# Tuning a nanobody against a DUF1659 domain

A helical tyrosine stands out in the binding site on this target, a DUF1659 domain-containing protein from Peptostreptococcaceae incertae sedis. Beside it lie a strand and a loop bearing a phenylalanine. The structures and binding changes described here were predicted by computation, and none was measured.

Target sequence: MPVNSIKTETSLRLRYSLGLDQNGIEKFQTKTIRNFRVNILDNDLYQFADMLSNLQENFLVSVNRIDNSILSE

Starting nanobody: QVQLVESGGGLVQAGGSLRLSCVVSGSVENIVNTGWYRQAPGKQRELVAAIQGSGKTRYVDSVKGRFTISKDNAKKTVYLQMNSLKPEDTADYFCNLERFSYTPAEVWGQGTQVTVSS

Predicted structure:
């Protein structure tokens, strides 16, 4: 019995470094942007994340594409 | 597949300089950042410097003003210029690359040893 996968949501998660706190421990901030078109290309998401990161001062540590799908038979 | 090859390590006297190189081979699209980490015996691996695709840089405080990270996109190479070296800079230095939309997102080199004598 084959299982079908239907992509329902694409989100982008950007993780920034906020530098060191008063105890010398690096702090991070995560920004999640939701409701992208599910067929959006990785290259377009990457270029958007890069441009967005350059509109603020913190260093971009990582970027993740998050795809949610429903599974049905 | 992506591979990282470090070079430029060696033995240098305190106050001296070294330039580390990290050559990136394979598919190199959508690089979020590339960086240098170091690990001294008995210590955890720590960030030294990193550079974003846009050119934004980050340094650990202990190397600010002495180390400079840079890249040459045409040569697919990331450099760490290390000036005014101190014995506490002695460590294995590892190149690291963070990618978008890959698993695993991180790729590591094999490392290059830097030893700073007093």
């Amino acid at each position: 019995m084959p299982v079908n996968s239907i992509k329902t949501e694409t989100s982008l998660r950007l993780r920034y470094s906020l530098g060191l706190d008063q105890n010398g421990i690096e702090k991070f901030q995560t920004k999640t942007i939701r409701n992208f078109r599910v067929n959006i290309l990785d290259n377009d998401l990457y270029q958007f994340a890069d441009m967005l990161s350059n509109l603020q001062e913190n260093f971009l540590v990582s970027v993740n594409r998050i795809d949610n799908s429903i599974l049905s038979e | 597949q992506v591979q990282l090859v470090e070079s430029g390590g060696g033995l240098v006297q305190a106050g001296g300089s070294l330039r580390l190189s990290c050559v990136v081979s394979g598919s190199v699209e959508n690089i979020v950042n590339t960086g240098w980490y170091r690990q001294a015996p008995g210590k955890q691996r720590e960030l030294v410097a990193a550079i974003q695709g846009s050119g934004k840089t980050r340094y650990v405080d202990s190397v600010k003003g002495r180390f400079t990270i840079s890249k040459d996109n045409a040569k697919k190479t990331v450099y760490l210029q290390m000036n005014s070296l101190k014995p506490e800079d002695t460590a294995d230095y590892f190149c690291n690359l963070e990618r978008f939309s890959y698993t695993p997102a991180e790729v590591w080199g094999q490392g290059t040893q830097v030893t700073v004598s007093s």

Numbering runs sequentially along each chain rather than following an antibody scheme. At the start, the nanobody's CDR1 lay against target Tyr46 and the Val61–Val63 strand, CDR2 covered target Phe59, and Phe100 of CDR3 sat between helix and strand. Each step mutated the working design, the best one so far, and was judged against it.

## Step 1: N33D + S54D

N33D + S54D was predicted to be very harmful, leaving no reliable binding pose. Asn33 in CDR1 had hydrogen-bonded to the backbone of target Leu60 and Val61, and Ser54 in CDR2 to target Asn54. Aspartate normally cannot donate hydrogen bonds and is costly to bury, so either mutation might have been responsible.

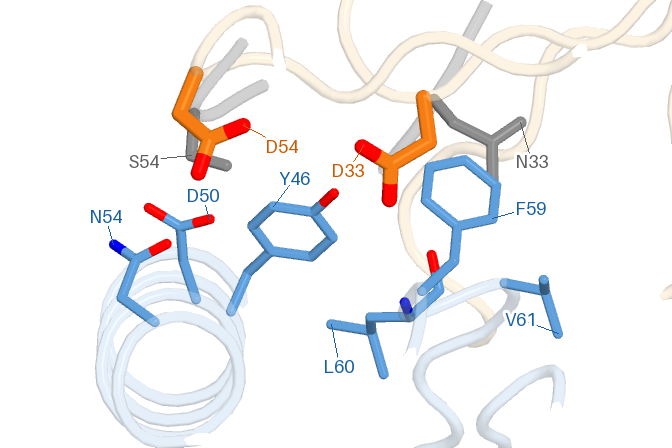
N33D + S54D near target Asn54, Leu60 and Val61, with old side chains gray, new ones orange and target residues blue. These views use one predicted model apiece and draw its polar contacts as dashes; the text follows the consensus of the predictions, so the two can differ.

## Step 2: I31F + R99G

I31F + R99G was predicted to be harmful, and the model could not place the nanobody with confidence. Ile31 in CDR1 had bonded through its backbone to target Tyr46, while Arg99 in CDR3 had no steady contact. A bulky ring or a flexible glycine may have disturbed its loop.

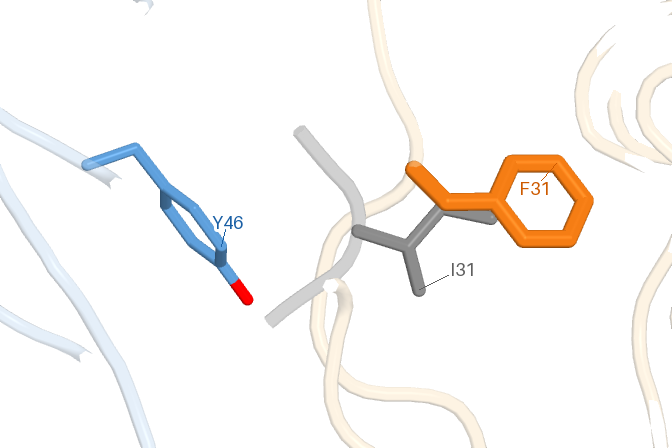
I31F beside target Tyr46.

## Step 3: N30V

On its own, N30V was predicted to be very harmful. Asn30 in CDR1 had rested on target Tyr46, and with valine no dependable pose emerged. A short, branched, nonpolar side chain apparently suited this spot poorly.

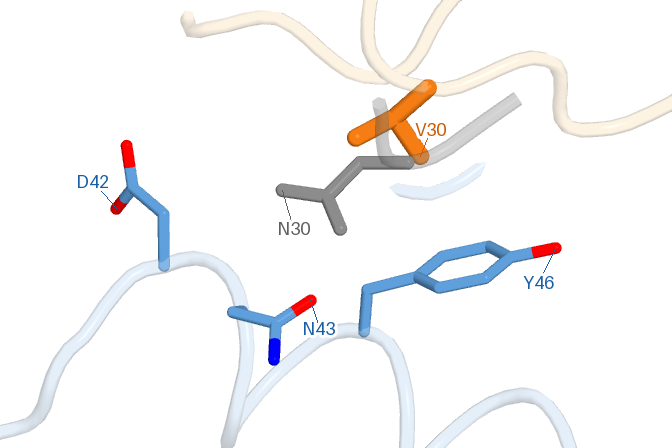
N30V near target Asp42, Asn43 and Tyr46.

## Step 4: I31Y + G53A

For I31Y + G53A, the predicted effect was severely harmful, with the pose left uncertain. Another aromatic at position 31 may have upset the backbone bond to target Tyr46. However, alanine also restricted CDR2 at Gly53, which had no steady contact, so the cause stayed open.

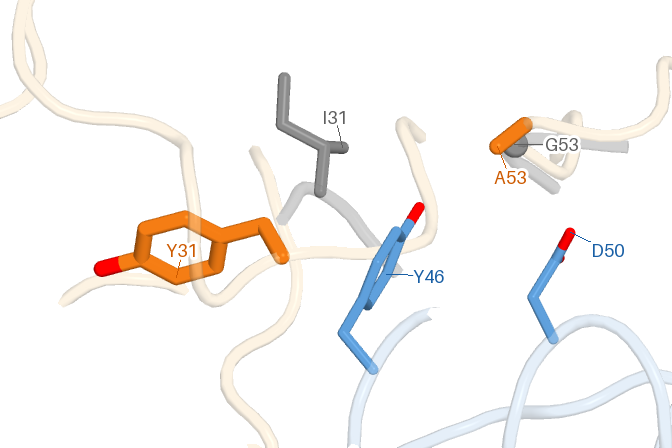
I31Y + G53A laid onto the earlier pose, near target Tyr46 and Asp50.

## Step 5: N30Y + E98K

N30Y + E98K was predicted to be helpful. Tyr30 extended the packing from target Tyr46 to Asp42 and Asn43, and hydrogen-bonded to the Asn43 backbone. In CDR3, Glu98 had lain against target Ser62, whereas Lys98 only grazed Val61. The nanobody's Gln52 also lost a bond to target Ser53.

The ring's wider coverage of the helix was a plausible explanation, although removing negative charge near an acidic target could also have contributed. Both mutations entered the working design.

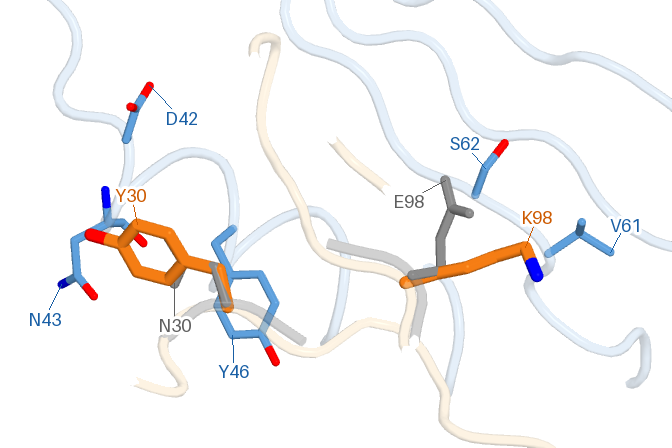
N30Y + E98K with target Asp42, Asn43, Tyr46, Val61 and Ser62.

## Step 6: Y30R + Q52I

Y30R + Q52I was predicted to be strongly harmful and gave no convincing complex. Arginine replaced the ring lying along the target helix. In CDR2, Gln52 had packed on target Phe59 and Leu60 and bonded to the Leu60 backbone, a bond that isoleucine's side chain cannot make.

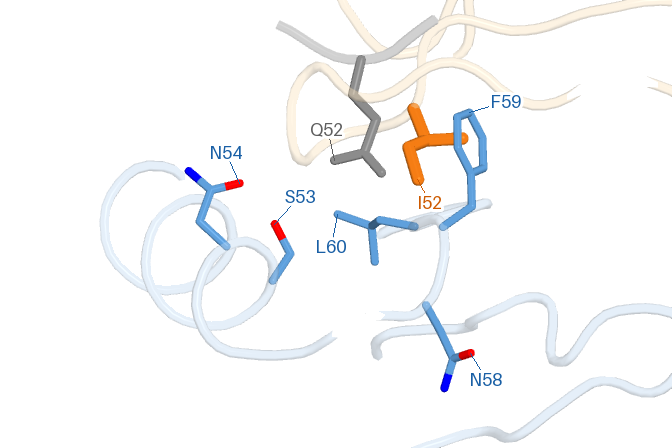
Q52I laid onto the earlier pose, near target Asn58, Phe59 and Leu60.

## Step 7: F100Y + S101Y

In CDR3, F100Y + S101Y was predicted to be very harmful. Phe100 had contacted target Leu12, Asp42, Leu45, Tyr46 and Val63–Arg65. Tyr100 bonded to Asp42 but lost Leu12 and Asn64. Tyr101 packed on Asp42 and Arg65, where serine had only skimmed the strand.

Gln52 regained its bond to target Ser53, but Tyr30 lost its Asp42 packing and Asn43 bond, and Val32 left target Ser62. The extra bulk probably displaced CDR1.

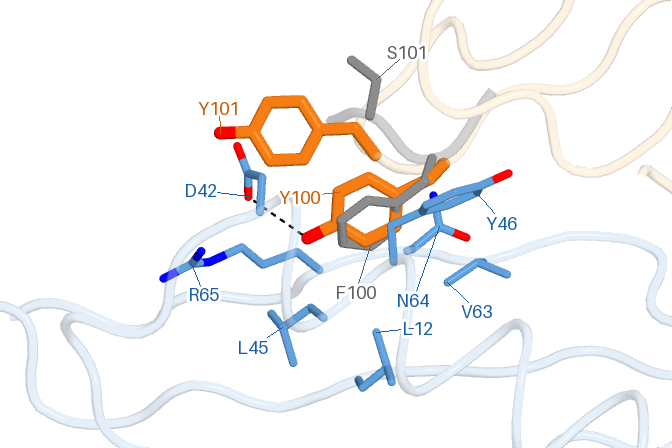
F100Y + S101Y among target Leu12, Asp42, Leu45, Tyr46 and Arg65.

## Step 8: Y30S + R99I

The prediction for Y30S + R99I was markedly harmful, with no trustworthy pose. Serine was presumably too small to cover the target helix as Tyr30 had. Arg99 had only brushed target Val63, though isoleucine might have reshaped CDR3.

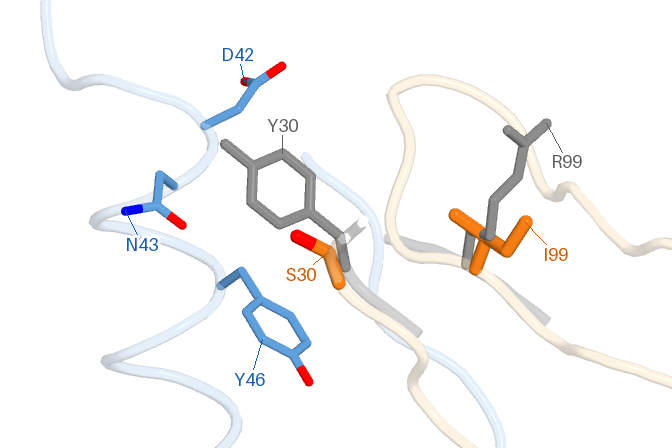
Y30S + R99I, shown with target Asp42, Asn43 and Tyr46.

## Step 9: S54L + R58F

S54L + R58F, both in CDR2, was predicted to be very harmful, and the binding mode became unclear. Ser54 had by then only lightly touched target Asn54. Arg58 had packed on target Phe59, bonded to Ser17 and formed a salt bridge with Glu26. Phenylalanine could supply neither polar interaction, a likely part of the cost.

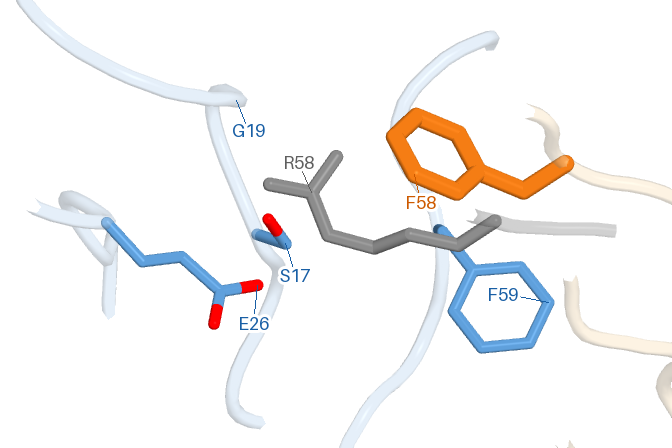
R58F near target Ser17, Glu26 and Phe59.

## Step 10: T103D

T103D was predicted to be harmless, leaving the design about level. Neither threonine nor aspartate at this CDR3 position held a steady target contact. The working design kept Thr103.

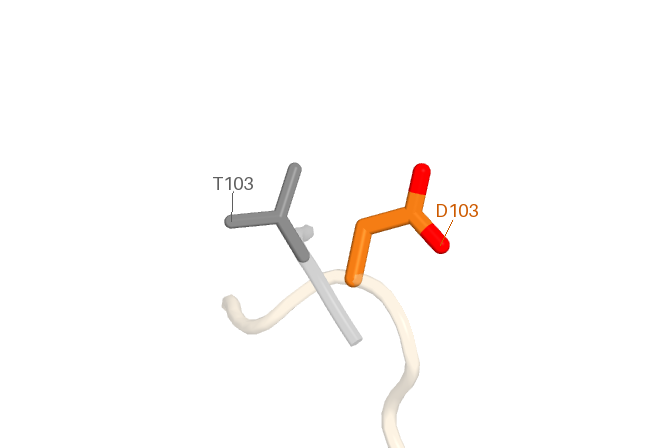
T103D, with no target residue close enough to draw.

## Step 11: G53P

G53P was predicted to be helpful and joined the working design. Glycine had made no steady contact and proline merely grazed target Tyr46, so contacts explained little. Proline restricts the backbone and may have held CDR2 in a shape suited to binding.

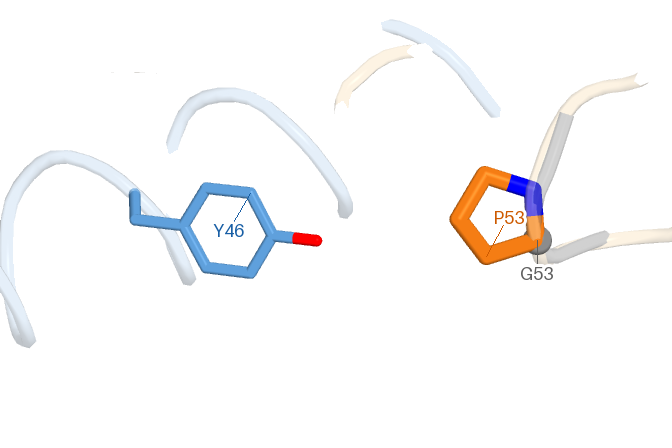
G53P beside target Tyr46.

## Step 12: A50I + K98W

Together, A50I + K98W were predicted to be highly harmful. Ile50 in CDR2 packed on target Phe59 as alanine had, and Trp98 pressed on target Val61 and Ser62, which lysine had scarcely reached. Yet Asn33 lost its packing on Phe59, and Tyr30 its Asp42 packing and Asn43 bond. The larger side chains may have pushed CDR1 out of position.

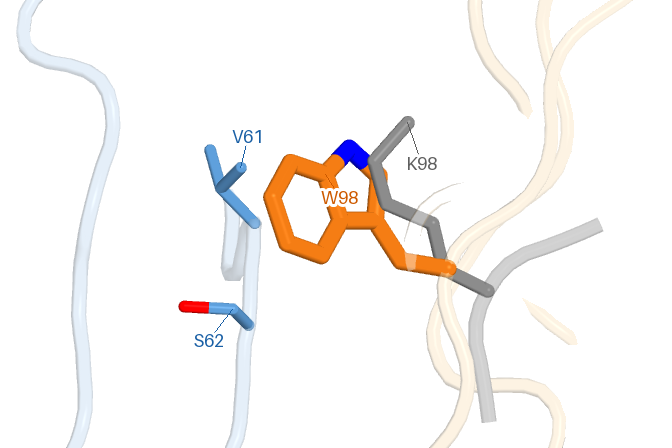
K98W beside target Val61 and Ser62.

## Step 13: K56Y

The single CDR2 mutation K56Y was predicted to be very harmful. Lys56 had packed on target Glu57 and Phe59 and bonded to the backbone of Ser53, Gln56 and Asn58. Tyrosine bonded only to the Glu57 backbone, and the nanobody's Asp61 lost contact with target Leu20. New CDR3 bonds to target Asn64 and Arg65 did not compensate. Lysine's charged amino group probably suited the carbonyls clustered at the helix end.

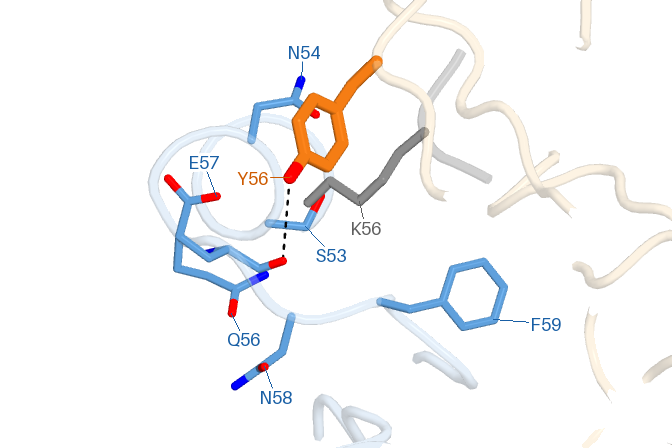
K56Y near target Ser53, Gln56, Glu57, Asn58 and Phe59.

## Step 14: K98V + T103D

K98V + T103D was predicted to be helpful, and both mutations were kept. Valine, like lysine, only skimmed target Val61, and Asp103 had no steady contact. Ser54 recovered its bond to target Asn54. Because T103D alone had been neutral on an earlier background, Val98 was the likelier contributor, perhaps as a compact, uncharged neighbor for the strand.

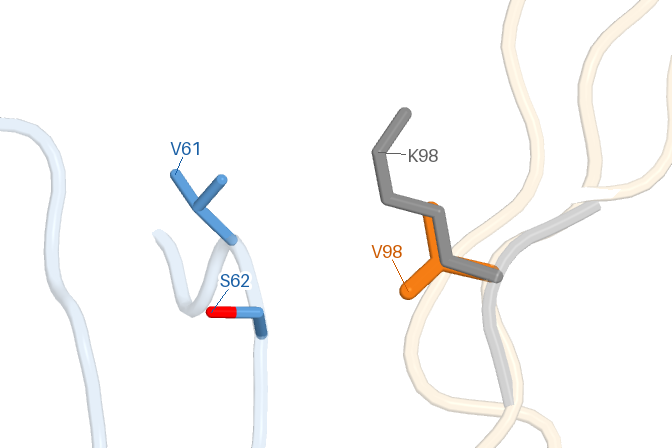
K98V beside target Val61 and Ser62.

## Step 15: Q52G

Q52G was predicted to be harmful. Glycine gave up the packing on target Phe59 and Leu60 and the bond to the Leu60 backbone, retaining only a faint touch on Phe59. Val98 gained packing on target Ser62, apparently too little to offset the loss.

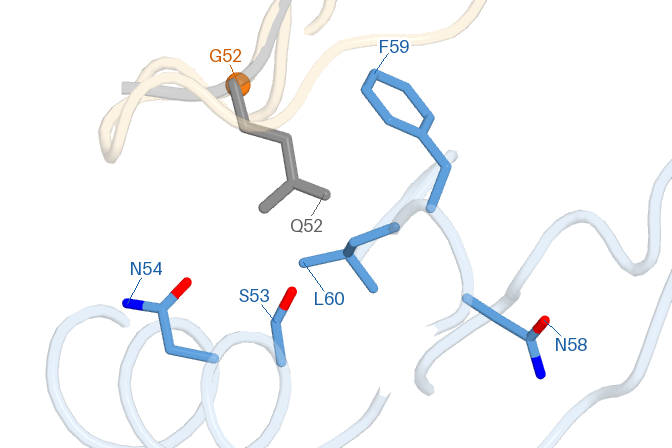
Q52G near target Phe59 and Leu60.

## Step 16: I31G + T57I

With I31G + T57I, the predicted effect was very harmful and the pose unresolved. Thr57 in CDR2 had hardly touched target Phe59. Ile31 had bonded to target Tyr46 through its backbone, so its side chain may have served to shape CDR1, although the pairing left this unproven.

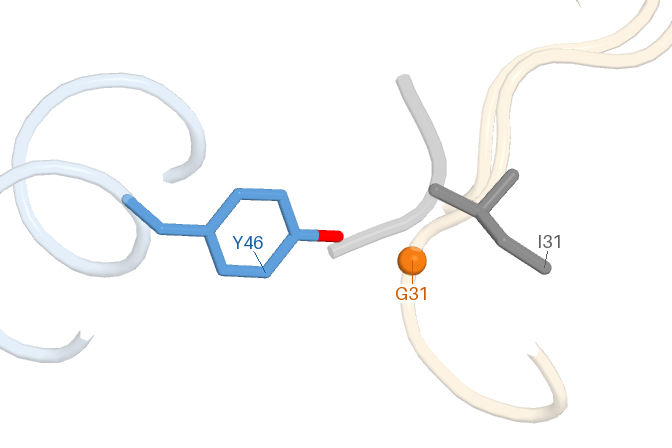
I31G laid onto the earlier pose, beside target Tyr46.

## Step 17: Y30G + F100M

Y30G + F100M was predicted to be severely harmful. Gly30 lost target Asp42 and Asn43 and only grazed Tyr46. Met100 kept Asp42, Leu45, Tyr46 and Val63 but lost Leu12, Asn64 and Arg65. The nanobody's Ser101 and Tyr102 picked up Asn64 and Arg65, respectively, which seemed a poor exchange for the two rings.

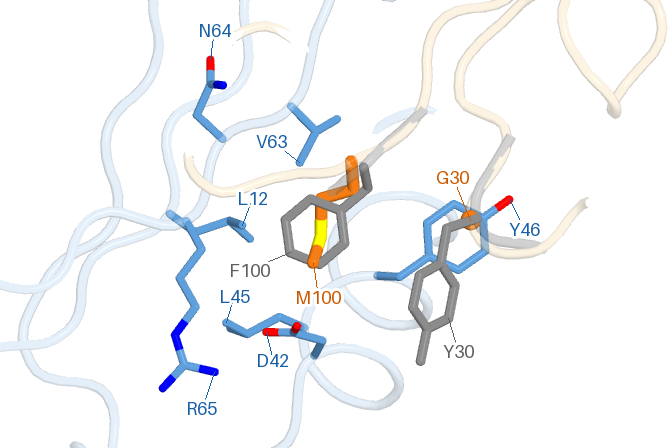
Y30G + F100M among target Leu12, Asp42, Asn43, Leu45, Tyr46 and Val63.

## Step 18: S54W + F100L

S54W + F100L was predicted to be very harmful, yielding no credible pose. Tryptophan put a large ring where serine had bonded to target Asn54, and leucine offered less surface than Phe100 between helix and strand. Either change could have accounted for the result.

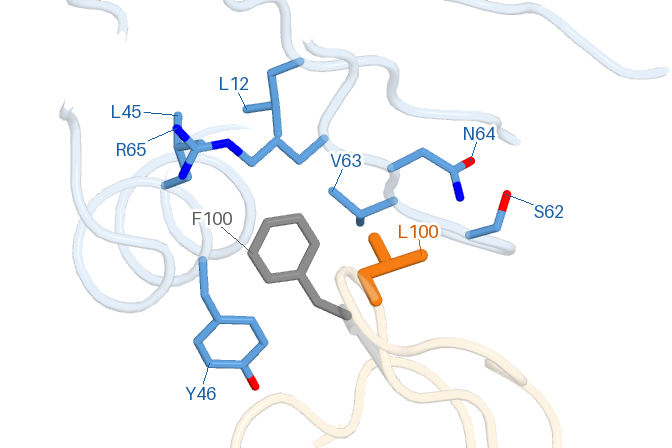
F100L laid onto the earlier pose, among target Leu12, Leu45, Tyr46 and Val63.

## What the predictions favor

The best design came from step 14 and differed from the start by N30Y + G53P + E98V + T103D. Its predicted binding was far better, with moderate confidence in the modelled interface.

Final nanobody: QVQLVESGGGLVQAGGSLRLSCVVSGSVEYIVNTGWYRQAPGKQRELVAAIQPSGKTRYVDSVKGRFTISKDNAKKTVYLQMNSLKPEDTADYFCNLVRFSYDPAEVWGQGTQVTVSS

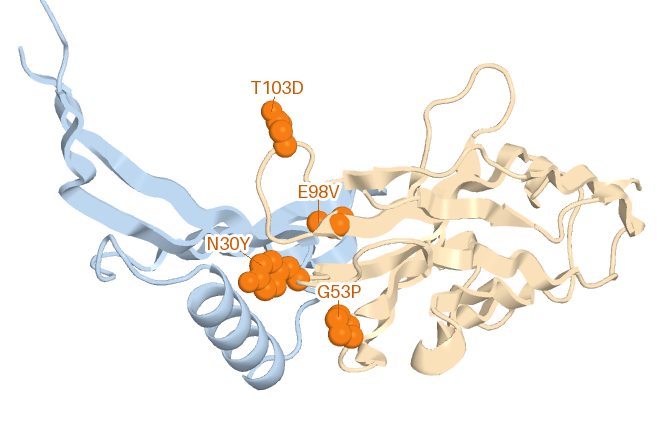
The final complex, with the target pale blue, the nanobody pale orange and the changed side chains as orange spheres.

On the target helix, the predictions favored two nanobody rings: Tyr30 along Asp42, Asn43 and Tyr46, and Phe100 reaching toward Leu12, Leu45 and Val63. Ile31 supplied a backbone bond to Tyr46, and Val32 covered the neighboring strand.

Around target Phe59, they favored polar side chains that both pack and bond: Asn33, Gln52 and Lys56 for exposed target backbone, and Arg58 for Ser17 and Glu26. A small Ser54 met target Asn54. Proline at 53 and probably valine at 98 helped with little direct contact, while position 103 accepted threonine or aspartate.

The clearest mutations to avoid were valine at 30, glycine at 52 and tyrosine at 56. Paired mutations also argued, less directly, against replacing Ile31, Ser54 or Phe100, and against bulk at 50, 98 or 101, where the variants loosened Tyr30's modelled hold on the helix.